A binder to this site on an actinomycete protein containing a bacterial bifunctional deaminase-reductase C-terminal domain has to satisfy several kinds of chemistry at once. Aromatic side chains and glycine-rich loops lie among clusters of acidic residues and arginines, so the binder must cover nonpolar surface while accommodating charges of both signs.

The target sequence is: MRRLLPEPAADVDPYEAYADAPALRIGMVMSVDGTVTDAEGWTDGLGGDADFRVFRTLRALADAILVGAATVRTGRLGPARLRPDLRARRGGPPAPIVVVSRSLELDWTLPLFTAAETPTIVVTSRAAAAARDVPVQVVAAGEHDVDLAEAVRALREDLGHERLLCEGGPALATALIGAGLADELCLNIAPALLGGARHTRLLNGLPGEVALDPAALYLDEGVLFVRYRPAG

The starting design, an 81-residue minibinder, is: MRYNLTNREDKRRAMRDFLRALAPHAEPGSEKAEIIDRGLALLAAGASAAEVLRLFSEDEDIHDRFFYFASRGGKVPFKLD

Structure prediction before any mutation:
Amino acid sequence: MRRLLPEPAADVDPYEAYADAPALRIGMVMSVDGTVTDAEGWTDGLGGDADFRVFRTLRALADAILVGAATVRTGRLGPARLRPDLRARRGGPPAPIVVVSRSLELDWTLPLFTAAETPTIVVTSRAAAAARDVPVQVVAAGEHDVDLAEAVRALREDLGHERLLCEGGPALATALIGAGLADELCLNIAPALLGGARHTRLLNGLPGEVALDPAALYLDEGVLFVRYRPAG
Amino acid sequence: MRYNLTNREDKRRAMRDFLRALAPHAEPGSEKAEIIDRGLALLAAGASAAEVLRLFSEDEDIHDRFFYFASRGGKVPFKLD
Repeated sequence: MRRLLPEPAADVDPYEAYADAPALRIGMVMSVDGTVTDAEGWTDGLGGDADFRVFRTLRALADAILVGAATVRTGRLGPARLRPDLRARRGGPPAPIVVVSRSLELDWTLPLFTAAETPTIVVTSRAAAAARDVPVQVVAAGEHDVDLAEAVRALREDLGHERLLCEGGPALATALIGAGLADELCLNIAPALLGGARHTRLLNGLPGEVALDPAALYLDEGVLFVRYRPAG
Repeated sequence: MRYNLTNREDKRRAMRDFLRALAPHAEPGSEKAEIIDRGLALLAAGASAAEVLRLFSEDEDIHDRFFYFASRGGKVPFKLD
């Protein structure tokens, strides 16, 4: 992976490049024309070996990995795993995946819930937690809707998960940014134009502009990797 | 190629396509090559994607690659170490 900013370097280890993980970072991939998913939540035409190396690196550096329930409902999200070298660098088991779900309408037979080395956690509202049996650890935050600020505090203070990674989707990422909870956007720009009329944007429904400064820029196999932070 | 992983036949097709794409990159006689061959044999015998996925518990790297492939609509990171 080549670093272009802040200072050029020819062969940077992704683990070292992302090692200074802030309290909460968002890690997402999009096309050059800003497509994140189609209407069904797929990232068709995005990714490859370079994206995968950074994807794994971000997971290895996080204490917990937040994902939205829509991603889980596709059945395409598996339990977190670490290849031996990343496990050795991390010094422990994979970070738990944390599913944010207001409704708790989830298939509990998925490998995400049944086969995770580090048990998957569910964040929901107090009302939903009281109304349903959930076969995994529950963090209840907010009365009828999920209160993300309360959830983040509970993950850090009650469960000890200090460094959080959000892998999206767009709704969860938008909510975290809009609440002022995101410290960094790690955006991977795949070298593709998708141009779909019904494809989704990176964010949907952000209440106001959030200005960003680039902290770093990398290139690998045609993919641009940008670390953005809120402008200070 | 895009897959509907809530559909049983699409999930089986995705698993087969994944293993076939990965197979040429595995060292002959390696543990990865054996797991890939066993997975393809199970699918040929009519096994479900869930049965093959349980086989992947033997190799963290293959397991992780499959779900990355699934999340990216069919892109497989083929560079094995």

All structures here are computed, and each effect on binding is a model's judgement of the interface rather than a measurement. Each trial is compared with the working design, the best variant up to that point.

## Trial 1: F78K

F78K, in the binder's C-terminal loop, is predicted to improve binding greatly and is carried forward. Either residue hydrogen-bonds to target Asp49 through its backbone, so the local contact does not explain the gain, although lysine may suit these polar surroundings better. Elsewhere, binder Leu5 gains a backbone hydrogen bond with target Thr74.

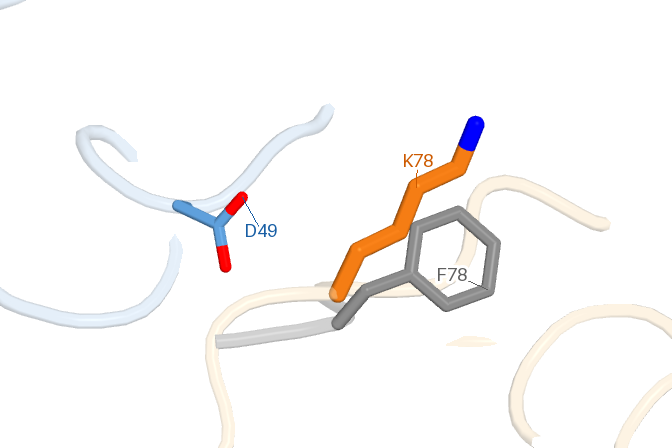
F78K beside target Asp49, with the old side chain in gray, the new one in orange and the target in blue. Dashes in these pictures mark polar contacts in a single prediction; the text follows the consensus of the predictions, so the two can differ.

## Trial 2: D61H

D61H, in binder helix 4, is expected to reduce affinity sharply. Asp61 forms a salt bridge with target Arg56, which a mostly neutral histidine is unlikely to sustain. The variant cannot be placed reliably on the target, so its own contacts are unknown.

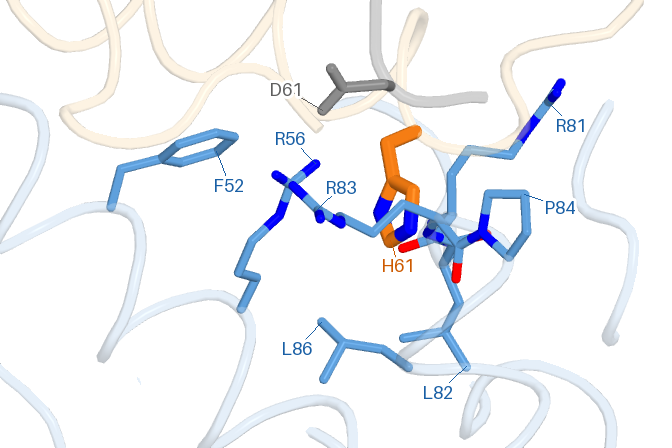
D61H laid onto the earlier design's pose, near target Phe52, Arg56 and Arg83.

## Trial 3: F67Y

The helix 4 replacement F67Y is predicted to be beneficial and joins the working design. Phenylalanine rests against target Leu77 and Gly78, whereas tyrosine also reaches Arg76 and Pro79. Broader coverage of this loop probably accounts for the gain, since no hydrogen bond from the new hydroxyl is evident.

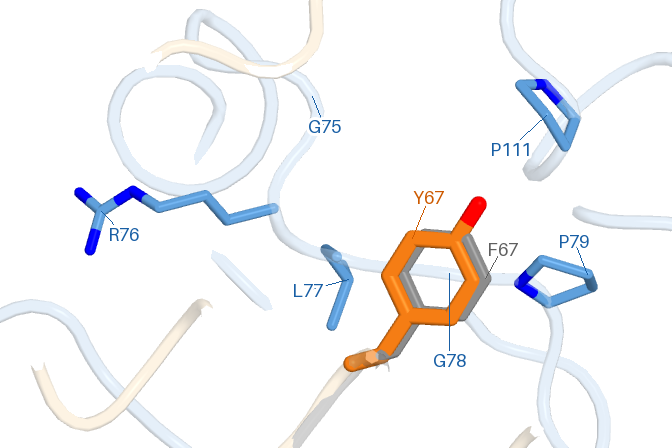
F67Y with the target loop from Gly75 to Pro79.

## Trial 4: G73S+K79R

G73S+K79R, both in the binder's C-terminal loop, is predicted to impair binding. Arg79 reproduces the lysine's contacts, including the salt bridge with target Glu221. Ser73 exchanges glycine's backbone hydrogen bond with target Thr43 for a hydrogen bond to Asp44. That exchange may be costly, but neither replacement is tested alone.

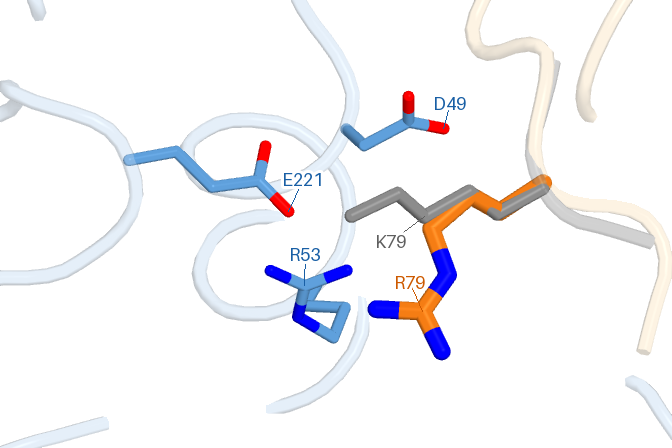
K79R with target Asp49, Arg53 and Glu221.

## Trial 5: Y67Q

Y67Q, in helix 4, is predicted to be strongly deleterious. Glutamine touches target Gly78 and hydrogen-bonds to its backbone, but gives up the tyrosine's packing against Arg76, Leu77 and Pro79. The order of tyrosine, phenylalanine and glutamine suggests that this loop rewards broad aromatic contact.

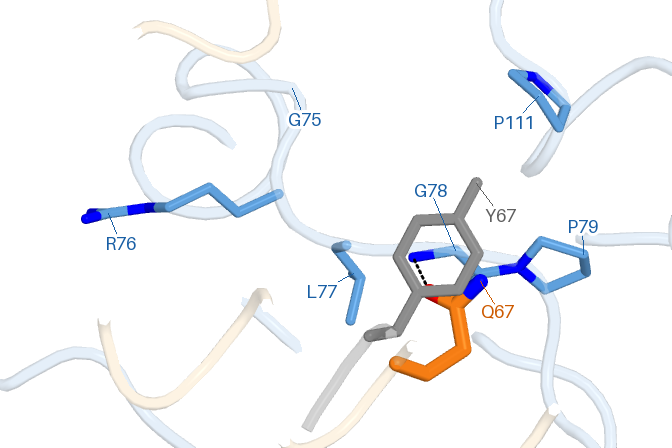
Y67Q with target Arg76, Leu77, Gly78 and Pro79.

## Trial 6: P77V

In the binder's C-terminal loop, P77V is expected to reduce affinity substantially. Valine lies against target Asp49 and Phe52 as proline does, so these contacts do not explain the loss. Proline's ring restricts the backbone and may hold the loop in a useful shape.

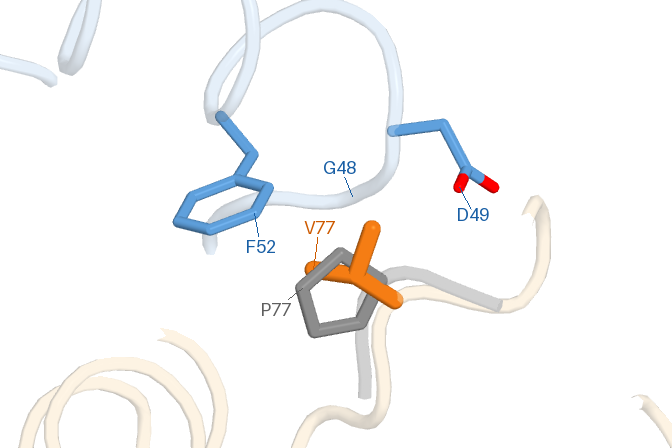
P77V beside target Gly48, Asp49 and Phe52.

## Trial 7: E60D+D64L

E60D+D64L, in helix 4, is predicted to impair binding severely, and no dependable model of the complex emerges. In the working design, Glu60 pairs with target Arg87 and Asp64 with target Arg56. Shortening one acid and removing the other could disrupt both salt bridges, though the effects cannot be separated.

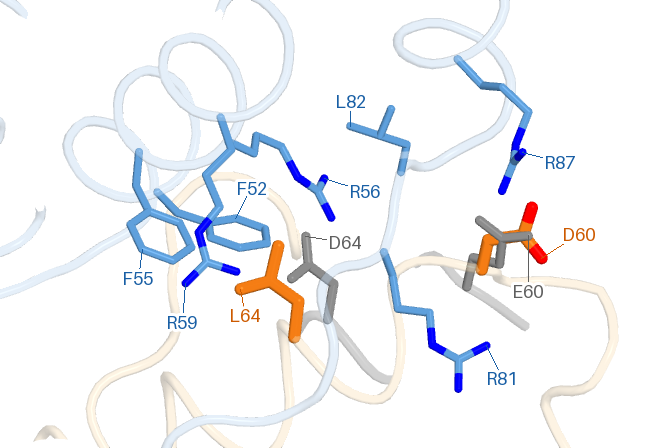
E60D+D64L laid onto the earlier design's pose, near target Phe52, Arg56, Arg81 and Arg87.

## Trial 8: A70Y+P77R

A70Y+P77R is predicted to be highly deleterious, leaving the binder's placement uncertain. Ala70, in helix 4, sits against target Arg76, and the loop residue Pro77 against target Asp49 and Phe52. Either larger side chain might crowd the interface, and losing proline may again loosen the loop.

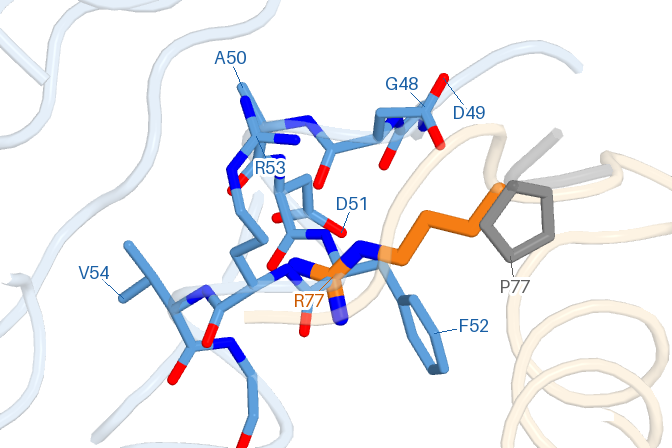
P77R laid onto the earlier design's pose, near target Asp49, Phe52 and Arg53.

## Trial 9: D61E+R72M

The helix 4 pair D61E+R72M is expected to reduce affinity greatly. Glu61 keeps the salt bridge to target Arg56 and adds one to Arg83. Met72 still touches the target but loses arginine's salt bridge with Asp51 and its contacts with Val29 and Leu46. The missing positive charge is a plausible cause, although no variant isolates it.

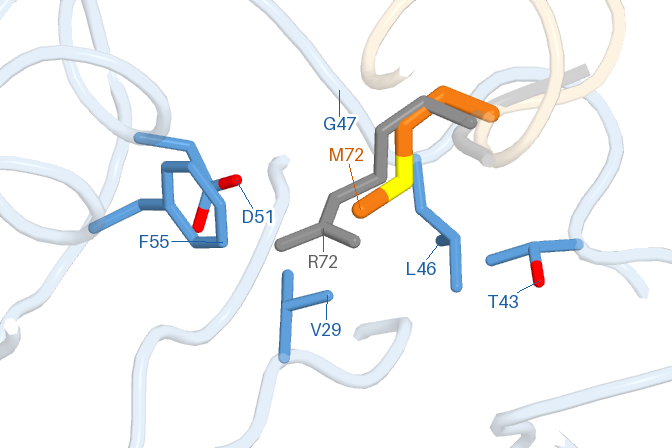
R72M with target Val29, Thr43, Leu46, Gly47 and Asp51.

## Trial 10: R2A+L5A

R2A+L5A, in the binder's N-terminal loop, is predicted to impair binding markedly. Arg2 forms salt bridges with target Asp38 and Glu40 and lies against Trp42, while Leu5 engages target Thr74, Gly75 and Arg76. Neither alanine keeps a persistent contact, suggesting that this loop anchors the binder alongside helix 4.

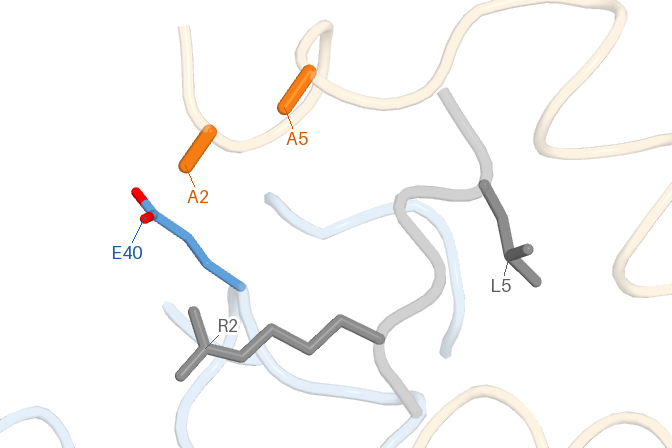
R2A+L5A near target Glu40, with the old binder laid onto the new pose.

## Trial 11: I35A

I35A, in binder helix 2, is predicted to be strongly deleterious. Neither residue consistently touches the target, yet binder Arg2 loses its salt bridge with target Asp38, and binder Leu53 its contact with target Pro111. Isoleucine may support the internal packing that positions these residues.

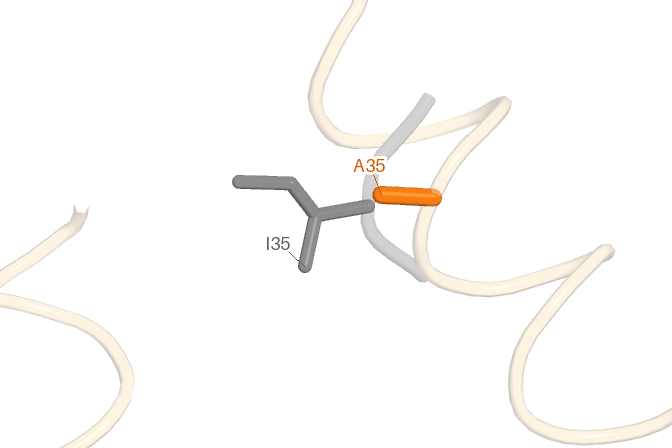
I35A, with no target residue close enough to be drawn.

## Trial 12: E60G+V76A

E60G+V76A is expected to reduce affinity. Gly60 only grazes the target, losing glutamate's salt bridge with Arg87 and packing against Arg81. Binder loop position 76 makes no lasting target contact with either side chain. Glycine may destabilize helix 4, or valine may support the loop.

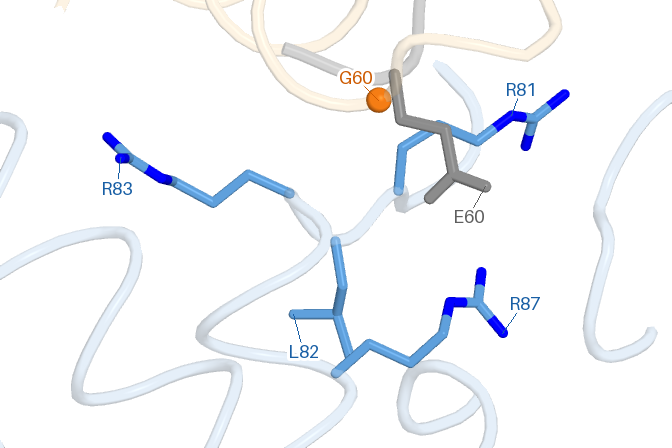
E60G with target Arg81, Leu82, Arg83 and Arg87.

## Trial 13: E60A+D64E

E60A+D64E, in helix 4, is expected to enhance affinity, and both replacements are carried forward. Glu64 retains aspartate's contact with target Phe52 and salt bridge with Arg56, and its longer chain now also packs against that arginine. Ala60 gives up the bridge to target Arg87 but removes a negative charge near target Glu117, and unlike glycine it favors a helix. Either replacement could supply the gain.

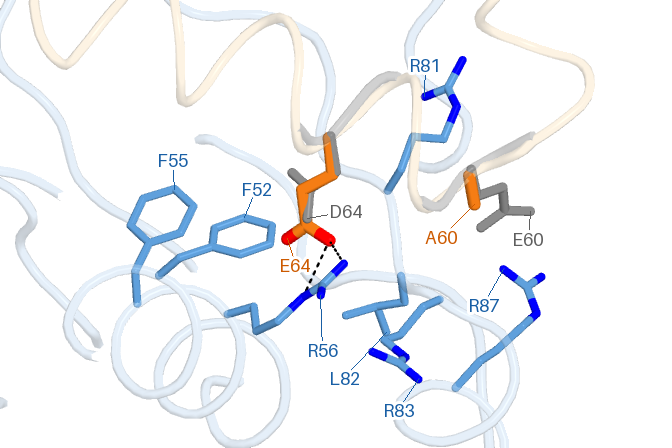
E60A+D64E with target Phe52, Arg56, Arg81 and Arg87.

## Trial 14: K75Q

K75Q, in the binder's C-terminal loop, is predicted to be neutral, so the working design keeps lysine. Both residues rest against target Gly45 and Gly47, a contact that apparently needs no positive charge.

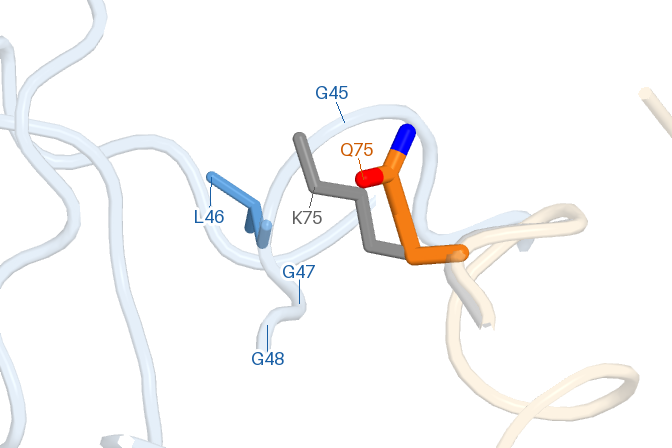
K75Q along the target loop from Gly45 to Gly48.

## Trial 15: D61Q

In helix 4, D61Q is predicted to impair binding severely. Gln61 touches target Arg83 instead of pairing with Arg56, and binder Glu64 also loses its hold on Arg56. Together with D61H, this suggests that a negative charge at position 61 helps organize the contacts around that arginine.

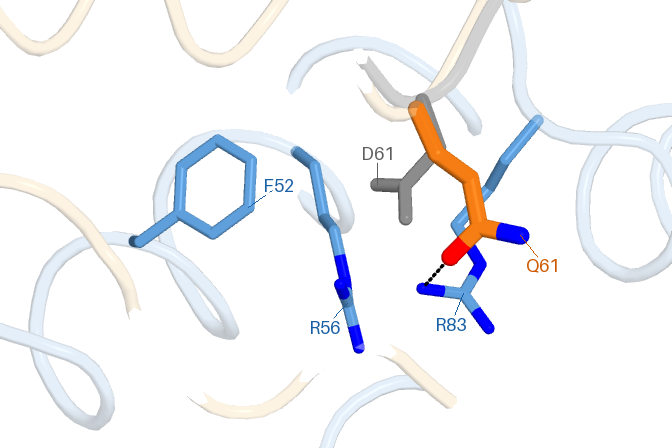
D61Q with target Phe52, Arg56 and Arg83.

## What the predictions favor

The best design of the series carries E60A+D64E+F67Y+F78K, a combination expected to enhance affinity greatly over the start, and its interface is modelled with confidence.

Its sequence is: MRYNLTNREDKRRAMRDFLRALAPHAEPGSEKAEIIDRGLALLAAGASAAEVLRLFSEDADIHERFYYFASRGGKVPKKLD

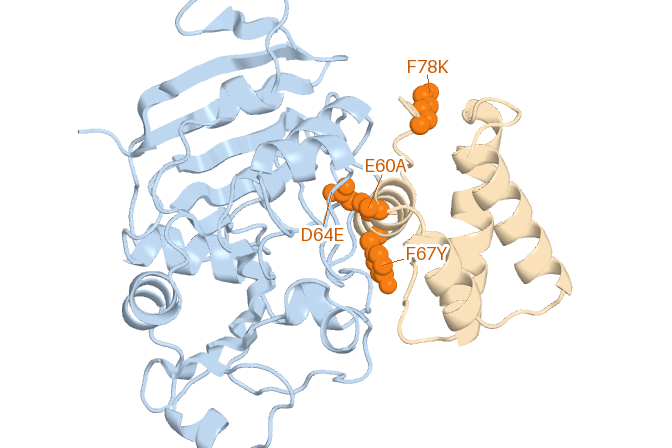
The final complex, with the target in pale blue, the binder in pale orange and side chains that differ from the start as orange spheres.

Binder helix 4 carries much of the interface. The predictions favor acids at positions 61 and 64 facing target Arg56, tyrosine at 67 across the target loop from Arg76 to Pro79, and probably arginine at 72 opposite target Asp51. Ala60 is favored in combination with Glu64. Binder Tyr68, never varied, contacts target Asp51, Phe52 and Phe55.

In the binder's loops, the predictions favor keeping Arg2 and Leu5 together, proline at 77, and lysine over phenylalanine at 78, while position 75 accepts lysine or glutamine. They disfavor neutralizing Asp61, removing the ring at 67 or 77, and trimming Ile35, even though it lies away from the target.